A minibinder for an RNA 2',3'-cyclic phosphodiesterase

The binder covers a surface of the Hymenobacteraceae RNA 2',3'-cyclic phosphodiesterase made of strands and their flanking loops. The strands display aromatic and basic side chains, while the loops are rich in proline, arginine and lysine.

Target sequence: MQDTVRLFVAAPLPEALKVYLDEARQEYTDDAVRHIPVQNLHLTLYFIGNVPVQEQGSIRETLRQVAQKHQPFTLELEQLEPGPKARLPRLVWARFRPNAAFTHLSQELTQVLSPTPPRQEKFIPHVTVCRFRKEGTVPRHLSIVAPVTEVLYPVNTLALWKSTLGSPHPVYSVLEEFPLGGE

Starting binder, 70 residues: GEKPYKLEKKDGYYLLSFPQESGSVIELTLKEDDESAQKLIKLLEKIFDENDDYDNELYISAINEYARNQ

Predicted structure:
């Protein structure tokens, strides 16, 4: 039996963006809607899953190498909306405009880390801010919340995150940060 | 609620589709007579039954572990 750790690769959010998203998502207050804890908000690049603890070193070296090949980029917030499918939403996300640097970074991370690469590679930059309860009825009155002024998300690092099961939400911690274009 | 993954039965196998939040889809072919594939299918059902399903981590972890061992 091997000790395992559950890992994912994500960029942490700037504090100003966390404040904005927490305020904006109040539009989505409902019995069937759970707000993600502010400390858990993140821009997912690739979810690794459970791996043996001994494999962390190899994963960190892989992330360091990928980060060195990619430059920092800035995402532009488009809107908060129910999604990912309009007809059967399961969450509310903050969607950012398409961005080639994000796509290339996510694509390379998937290629080097995934045991089975996705057949349909679409990489929408987003931050999930709410999830719907499984047993609840999806609210019909959910609207789009768009920023009044431009909201930017500079992405300067990627990070290796640890996910520990918890109730009512998982506990996330950052294990290591990897500057884009850095050392 | 609805499962976050699909199993499509074919002649002698299943097509597992797991759409991710980004819009990417993980697709696996699971042979019907493969013991490991049957264990994955049962594990995905157990995850769905036992959880509020507000987070896809457990499904992705199970799928990646299966694929890693193939």
């Amino acid at each position: 039996m091997q000790d395992t750790v559950r890992l994912f690769v994500a960029a942490p959010l700037p504090e100003a963006l966390k404040v904005y998203l927490d305020e904006a998502r109040q539009e989505y207050t409902d019995d069937a809607v759970r707000h993600i804890p502010v400390q858990n908000l993140h821009l997912t690049l690739y979810f690794i899953g459970n791996v043996p603890v001994q494999e962390q070193g190899s994963i960190r070296e892989t992330l360091r190498q990928v980060a060195q090949k990619h430059q920092p980029f800035t995402l532009e917030l488009e809107q908060l909306e129910p999604g990912p499918k309009a007809r059967l939403p399961r969450l509310v996300w903050a969607r950012f405009r398409p961005n080639a640097a994000f796509t290339h970074l996510s694509q390379e991370l998937t290629q080097v880390l995934s045991p089975t690469p996705p057949r349909q590679e679409k990489f929408i930059p987003h931050v999930t801010v709410c999830r719907f309860r499984k047993e609840g009825t999806v609210p019909r009155h959910l609207s789009i919340v768009a920023p009044v002024t431009e909201v930017l998300y500079p992405v300067n690092t990627l990070a290796l995150w640890k996910s520990t099961l918890g109730s009512p939400h998982p506990v996330y911690s950052v294990l290591e940060e990897f500057p884009l274009g850095g050392e | 609620g609805e499962k976050p993954y699909k199993l499509e039965k074919k002649d002698g196998y299943y097509l597992l589709s797991f759409p991710q939040e980004s819009g990417s889809v993980i697709e696996l072919t699971l042979k019907e007579d493969d013991e490991s594939a049957q264990k994955l299918i049962k594990l995905l059902e157990k995850i769905f039954d036992e959880n509020d399903d507000y987070d896809n981590e457990l499904y992705i972890s199970a799928i990646n572990e299966y694929a890693r061992n193939q």

All structures here come from models, and the effects on binding are computed from them rather than measured. Each variant changes the binder and is compared with the parent sequence, the best design up to that point.

1. Asp53Glu + Asn64His. Loop residue Asp53 grazes target Lys134, while Asn64, in the second helix, hydrogen-bonds to the backbone of target Ile48 and rests on Pro115. Predicted affinity increases, and both changes are kept. His64 preserves those contacts and Glu53 forms a salt bridge with target Arg34. The longer acid's reach may help, though neither change is tested alone.

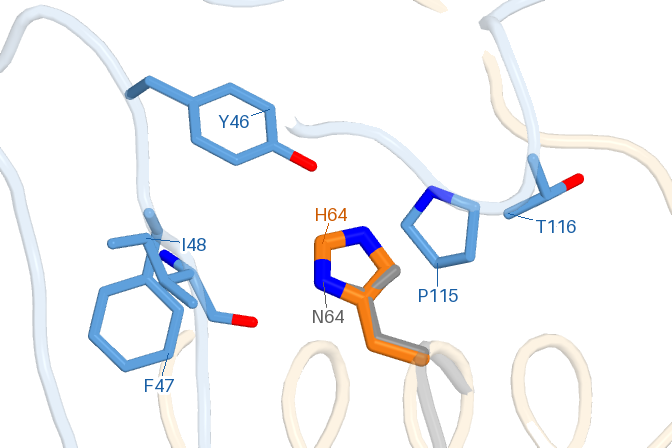
Asn64His, with the old side chain gray, the new one orange, and target residues including Ile48 and Pro115 blue. Each close-up shows one of several predicted models, with close polar atoms joined by dashes; the description keeps to bonds found in a majority of the models.

2. Glu2Met + Glu21Asp. Near the binder's amino terminus, Glu2 pairs with target Arg90. Glu21, in the second strand, touches target Leu91, hydrogen-bonds to His126 and Thr128, and pairs with Arg131. Predicted affinity is essentially unchanged, so the parent sequence stays. Met2 meets target Leu88 and bonds to Arg90 through its backbone, while Asp21 hardly reaches its neighbors. The lost polar contacts may be dispensable or offset.

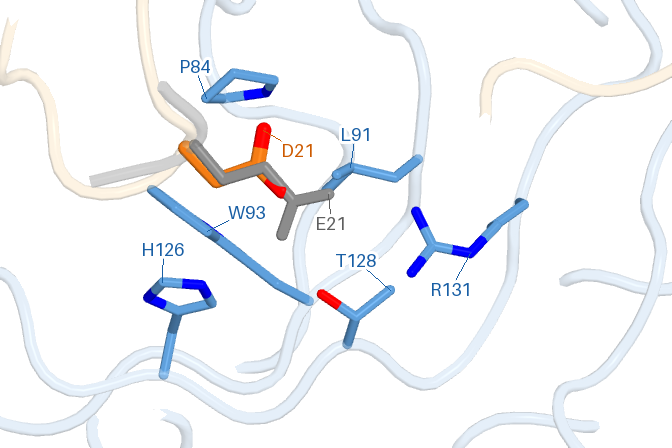
Glu21Asp beside target Leu91, His126, Thr128 and Arg131.

3. Asp52Trp. Loop residue Asp52 forms salt bridges with target Arg34 and Arg133 and a backbone hydrogen bond with Lys134. The calculation disfavors the variant. Tryptophan keeps the backbone bond and lies against both arginines, but this apparently cannot replace charge pairing.

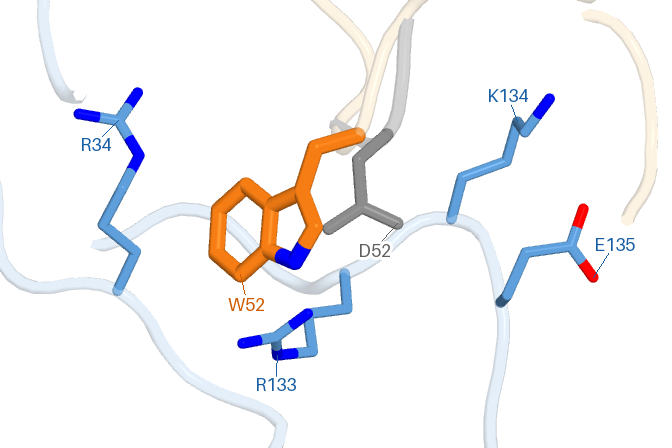
Asp52Trp with target Arg34, Arg133 and Lys134.

4. Glu21Pro + Ser22Leu + Phe48Tyr. Glu21 makes the contacts described above, loop residue Ser22 bonds to the backbone of target Lys122, and Phe48, in the first helix, meets target Lys134. This variant is predicted to bind better and becomes the parent sequence. The binder shifts, setting Pro21 against target Trp93 and His126, and Leu22 against target Arg95 and Ile124. Tyr48 keeps the phenylalanine's contacts. New nonpolar packing plausibly outweighs the lost polar bonds.

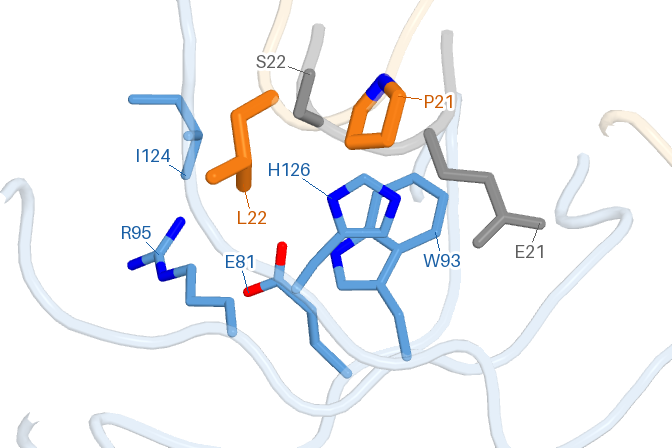
Glu21Pro + Ser22Leu near target Trp93, Arg95, Ile124 and His126, with the old binder laid onto the new pose.

5. Arg68Val. From the second helix, Arg68 touches target Ile48, pairs with Glu55 and bonds to the Leu113 backbone. Predicted affinity decreases. Valine contacts only target Ser114, and probably lacks the length and charge this site suits.

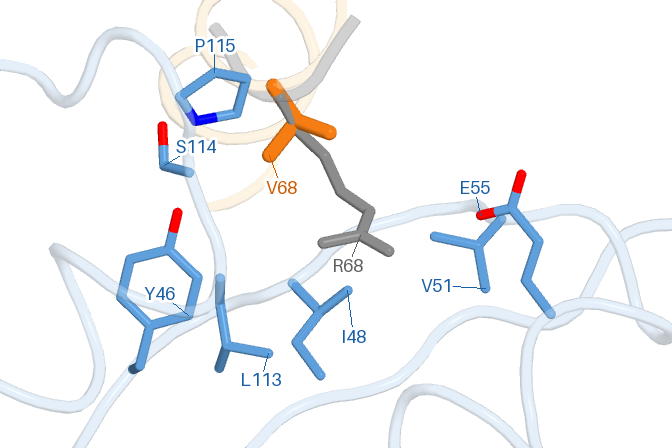
Arg68Val among target Ile48, Glu55, Leu113 and Ser114.

6. Lys3Trp + Arg68Tyr. Loop residue Lys3 brushes target Arg90, while Arg68 links to target Glu55 and Leu113. The pair is strongly disfavored by the calculation. The model cannot place this binder reliably, so contacts offer no explanation, although losing the arginine may again contribute.

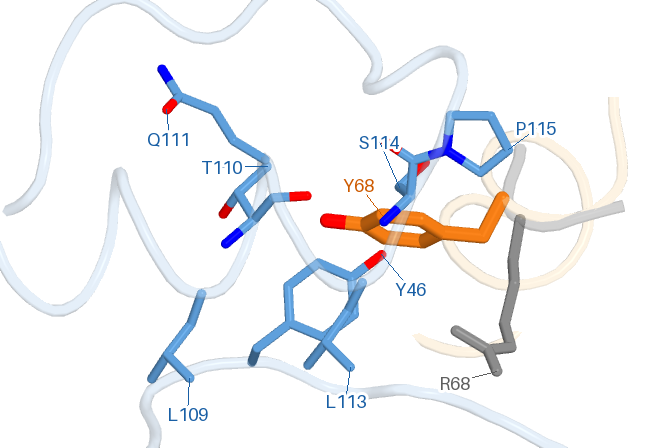
Arg68Tyr laid onto the earlier design's pose, near target Tyr46, Leu113 and Ser114.

7. Leu22Asn + Ile26Tyr. Leu22 lies against target Arg95 and Ile124, and Ile26, in the third strand, against target Pro118 and Gln120. The variant is predicted to bind worse. Asn22 makes only a backbone bond with target Ile124, while Tyr26 meets target Thr116 and Pro118. Lost leucine packing is one possible cause, and rearranged strand contacts another.

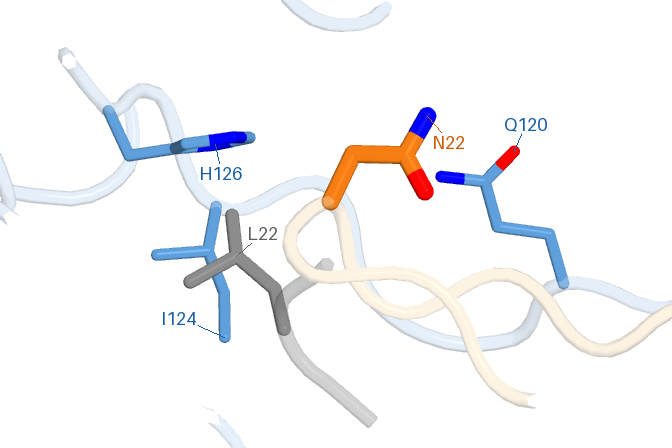
Leu22Asn near target Gln120, Ile124 and His126, with the old binder laid onto the new pose.

8. Leu22Ser. The leucine touching target Arg95 and Ile124 reverts to the starting residue. Predicted affinity decreases sharply. Serine only skims the surface, and binder Ser24 and Ile26 also lose contacts. This single change suggests that leucine both buries nonpolar surface and positions the adjoining strand.

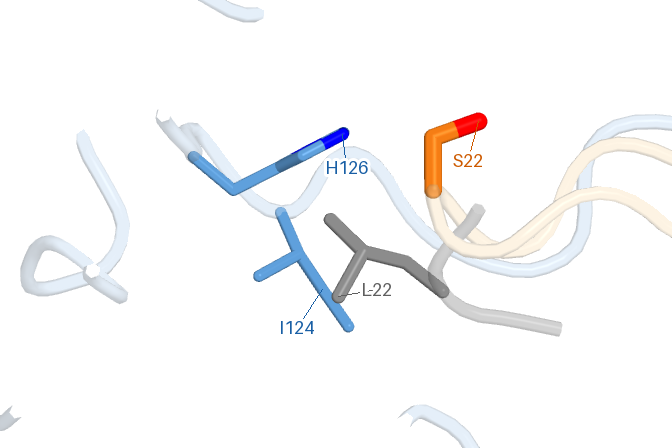
Leu22Ser beside target Ile124 and His126, with the old binder laid onto the new pose.

9. Gln20Trp + Glu65Gln. Strand residue Gln20 scarcely reaches target Pro84, and helical Glu65 touches target Asn50 and bonds to its backbone. The calculation disfavors the combination. Trp20 now meets target Gln120, and Gln65 adds a hydrogen bond to target Asn50, so the contacts do not explain the loss.

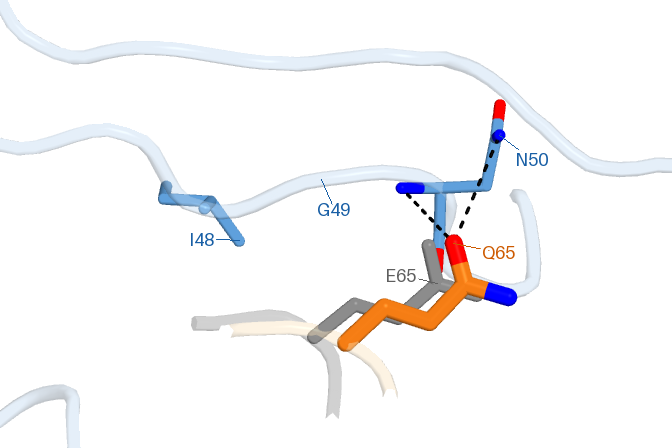
Glu65Gln with target Ile48, Gly49 and Asn50.

10. Gln20Asn + Asp52Glu. Gln20 lies at the fringe of target Pro84, while Asp52 pairs with target Arg34 and bonds to the Lys134 backbone. Predicted affinity holds about level, and neither change is kept. Asn20 has no persistent partner, whereas Glu52 retains both interactions and adds a salt bridge to target Arg133. Either acid seems to suit this basic patch.

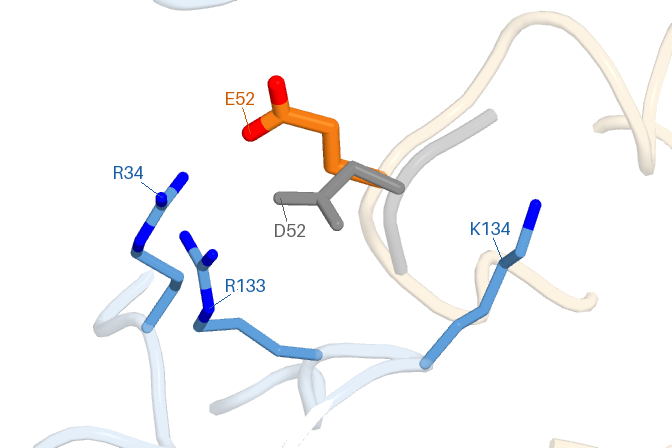
Asp52Glu facing target Arg34, Arg133 and Lys134.

11. Glu2Ala + Leu22Lys + Tyr54Glu. The backbone of Glu2 bonds to target Arg90, and Leu22 covers target Arg95 and Ile124. Loop residue Tyr54 touches target Arg90 and Lys134 and shares a backbone bond with Phe132. The variant is predicted to bind far worse. No dependable arrangement emerges. Lysine near target Arg95 could be repulsive, but the three effects cannot be separated.

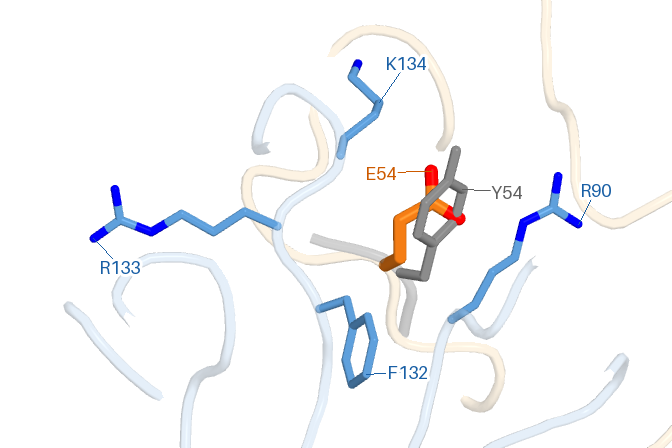
Tyr54Glu laid onto the earlier design's pose, near target Arg90, Phe132 and Lys134.

12. Lys3Leu + Ile26Trp. Lys3 has marginal contact with target Arg90, and Ile26 rests on target Pro118 and Gln120. Predicted affinity decreases. Trp26 keeps the same partners, and Leu3 takes over from Glu2 in bonding to target Arg90. The contacts reveal no clear cause, though the bulky ring may fit less well.

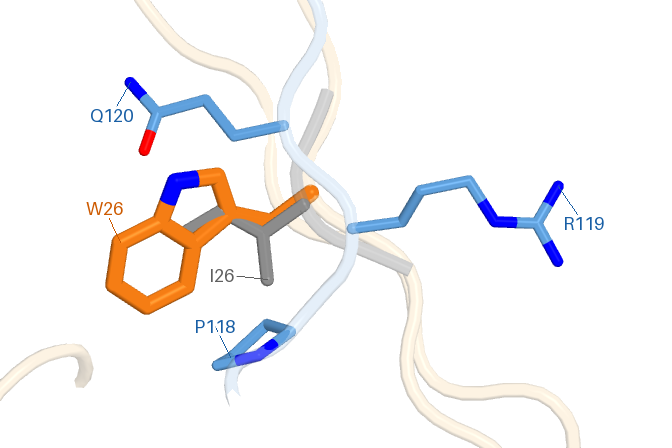
Ile26Trp against target Pro118, Arg119 and Gln120.

13. Leu22Phe + His64Arg. Leu22 contacts target Arg95 and Ile124. In the current parent sequence, His64 sits against target Tyr46, Phe47 and Pro118 and bonds to the Phe47 backbone. This pair is disfavored by the calculation. Phe22 adds target Trp93 and His126 to its partners, but Arg64 retains only target Tyr46. Lost ring packing at position 64 may be responsible, although phenylalanine could also be too large.

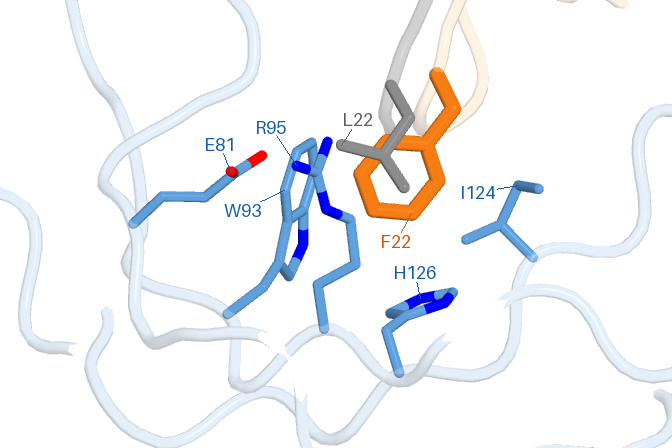
Leu22Phe among target Trp93, Arg95, Ile124 and His126.

14. His64Tyr. The histidine nestles against target Tyr46, Phe47 and Pro118, with a hydrogen bond to the Phe47 backbone. The calculation favors the change, which is carried forward. Tyrosine keeps all three packing partners without that bond, suggesting that a larger ring better complements this aromatic and proline surface.

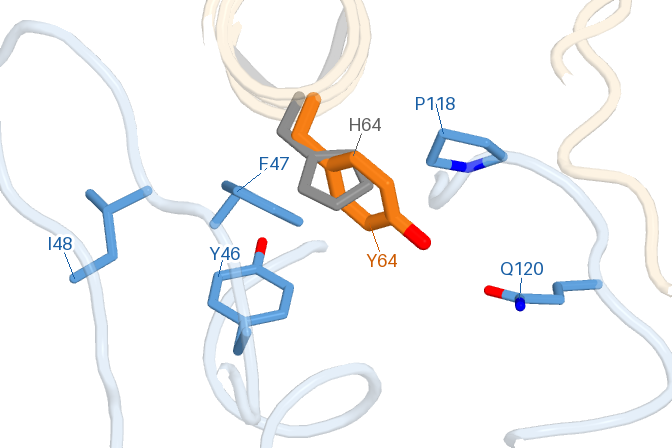
His64Tyr beside target Tyr46, Phe47 and Pro118.

15. Glu53Val. Glu53 lies along target Arg34 and Arg133 and forms salt bridges with Arg34 and Arg131. The variant is predicted to bind about as well, leaving the parent sequence in place. Valine touches all three arginines and target Phe132, so added packing may compensate for the missing charge.

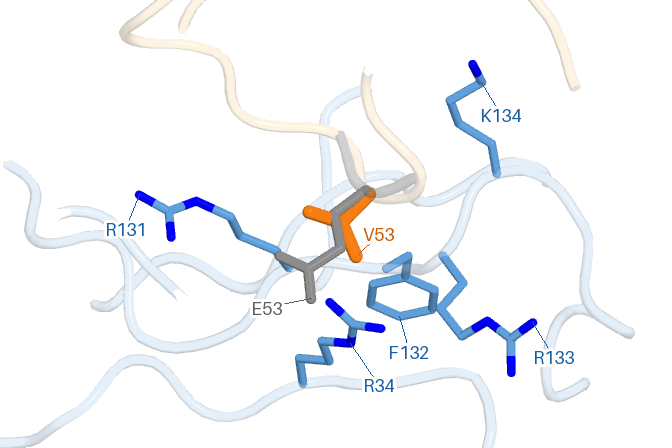
Glu53Val with target Arg34, Arg131, Phe132 and Arg133.

16. Leu22Ser + Glu65Asp. Leu22 rests on target Arg95 and Ile124 and bonds through its backbone to Lys122, while Glu65 engages target Asn50. Predicted affinity decreases. Ser22 hydrogen-bonds to target Arg95 and keeps the other two contacts, while Asp65 nearly loses touch with target Asn50. Serine probably buries less surface than leucine, and the shorter acid may add to the cost.

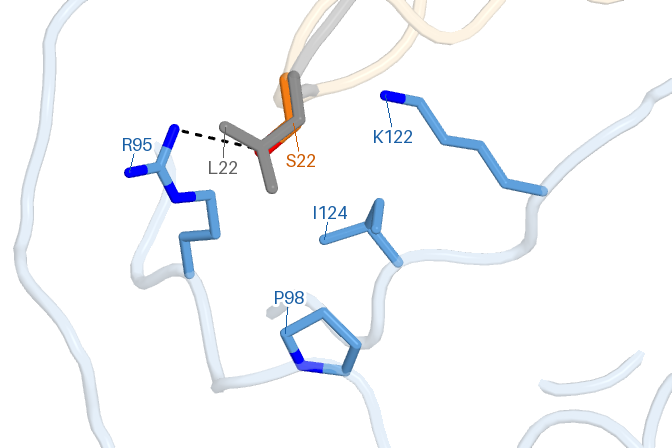
Leu22Ser near target Arg95, Lys122 and Ile124.

The best design is variant 14, which carries Glu21Pro + Ser22Leu + Phe48Tyr + Asp53Glu + Asn64Tyr relative to the start. It is predicted to bind far better than the starting binder, and its interface is modelled with confidence.

Final sequence: GEKPYKLEKKDGYYLLSFPQPLGSVIELTLKEDDESAQKLIKLLEKIYDENDEYDNELYISAIYEYARNQ

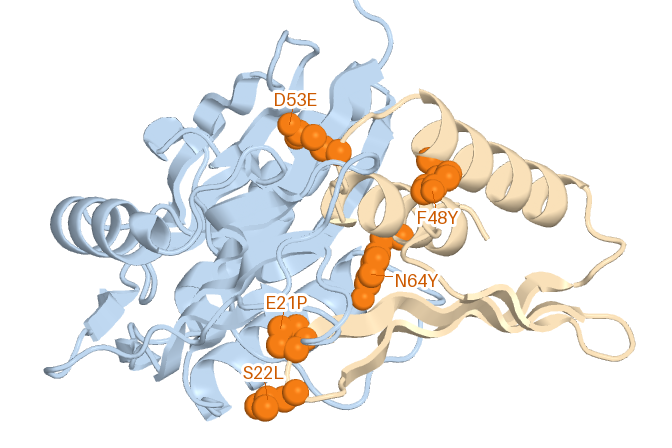
The final complex, with the target pale blue, the binder pale orange, and side chains that differ from the start as orange spheres.

The predictions favor a binder that combines two nonpolar anchors with well-placed charges. Single changes support leucine at binder position 22, against target Arg95 and Ile124, and tyrosine at 64, against target Tyr46, Phe47 and Pro118. They also support an acid at 52 facing target Arg34, and arginine at 68 reaching target Glu55. Binder position 53 accepts either glutamate or valine, so not every salt bridge is needed. Binder Pro21, Ile26, Tyr48, Tyr54 and Glu65 are reasonable to retain, though their evidence comes only from combined changes.

The clearest things to avoid are serine at binder position 22, tryptophan at 52 and valine at 68. Variants with other replacements for Leu22, large aromatics at 26, arginine at 64 or tyrosine at 68 are also disfavored, with less certain attribution. Additional contacts alone do not ensure higher predicted affinity.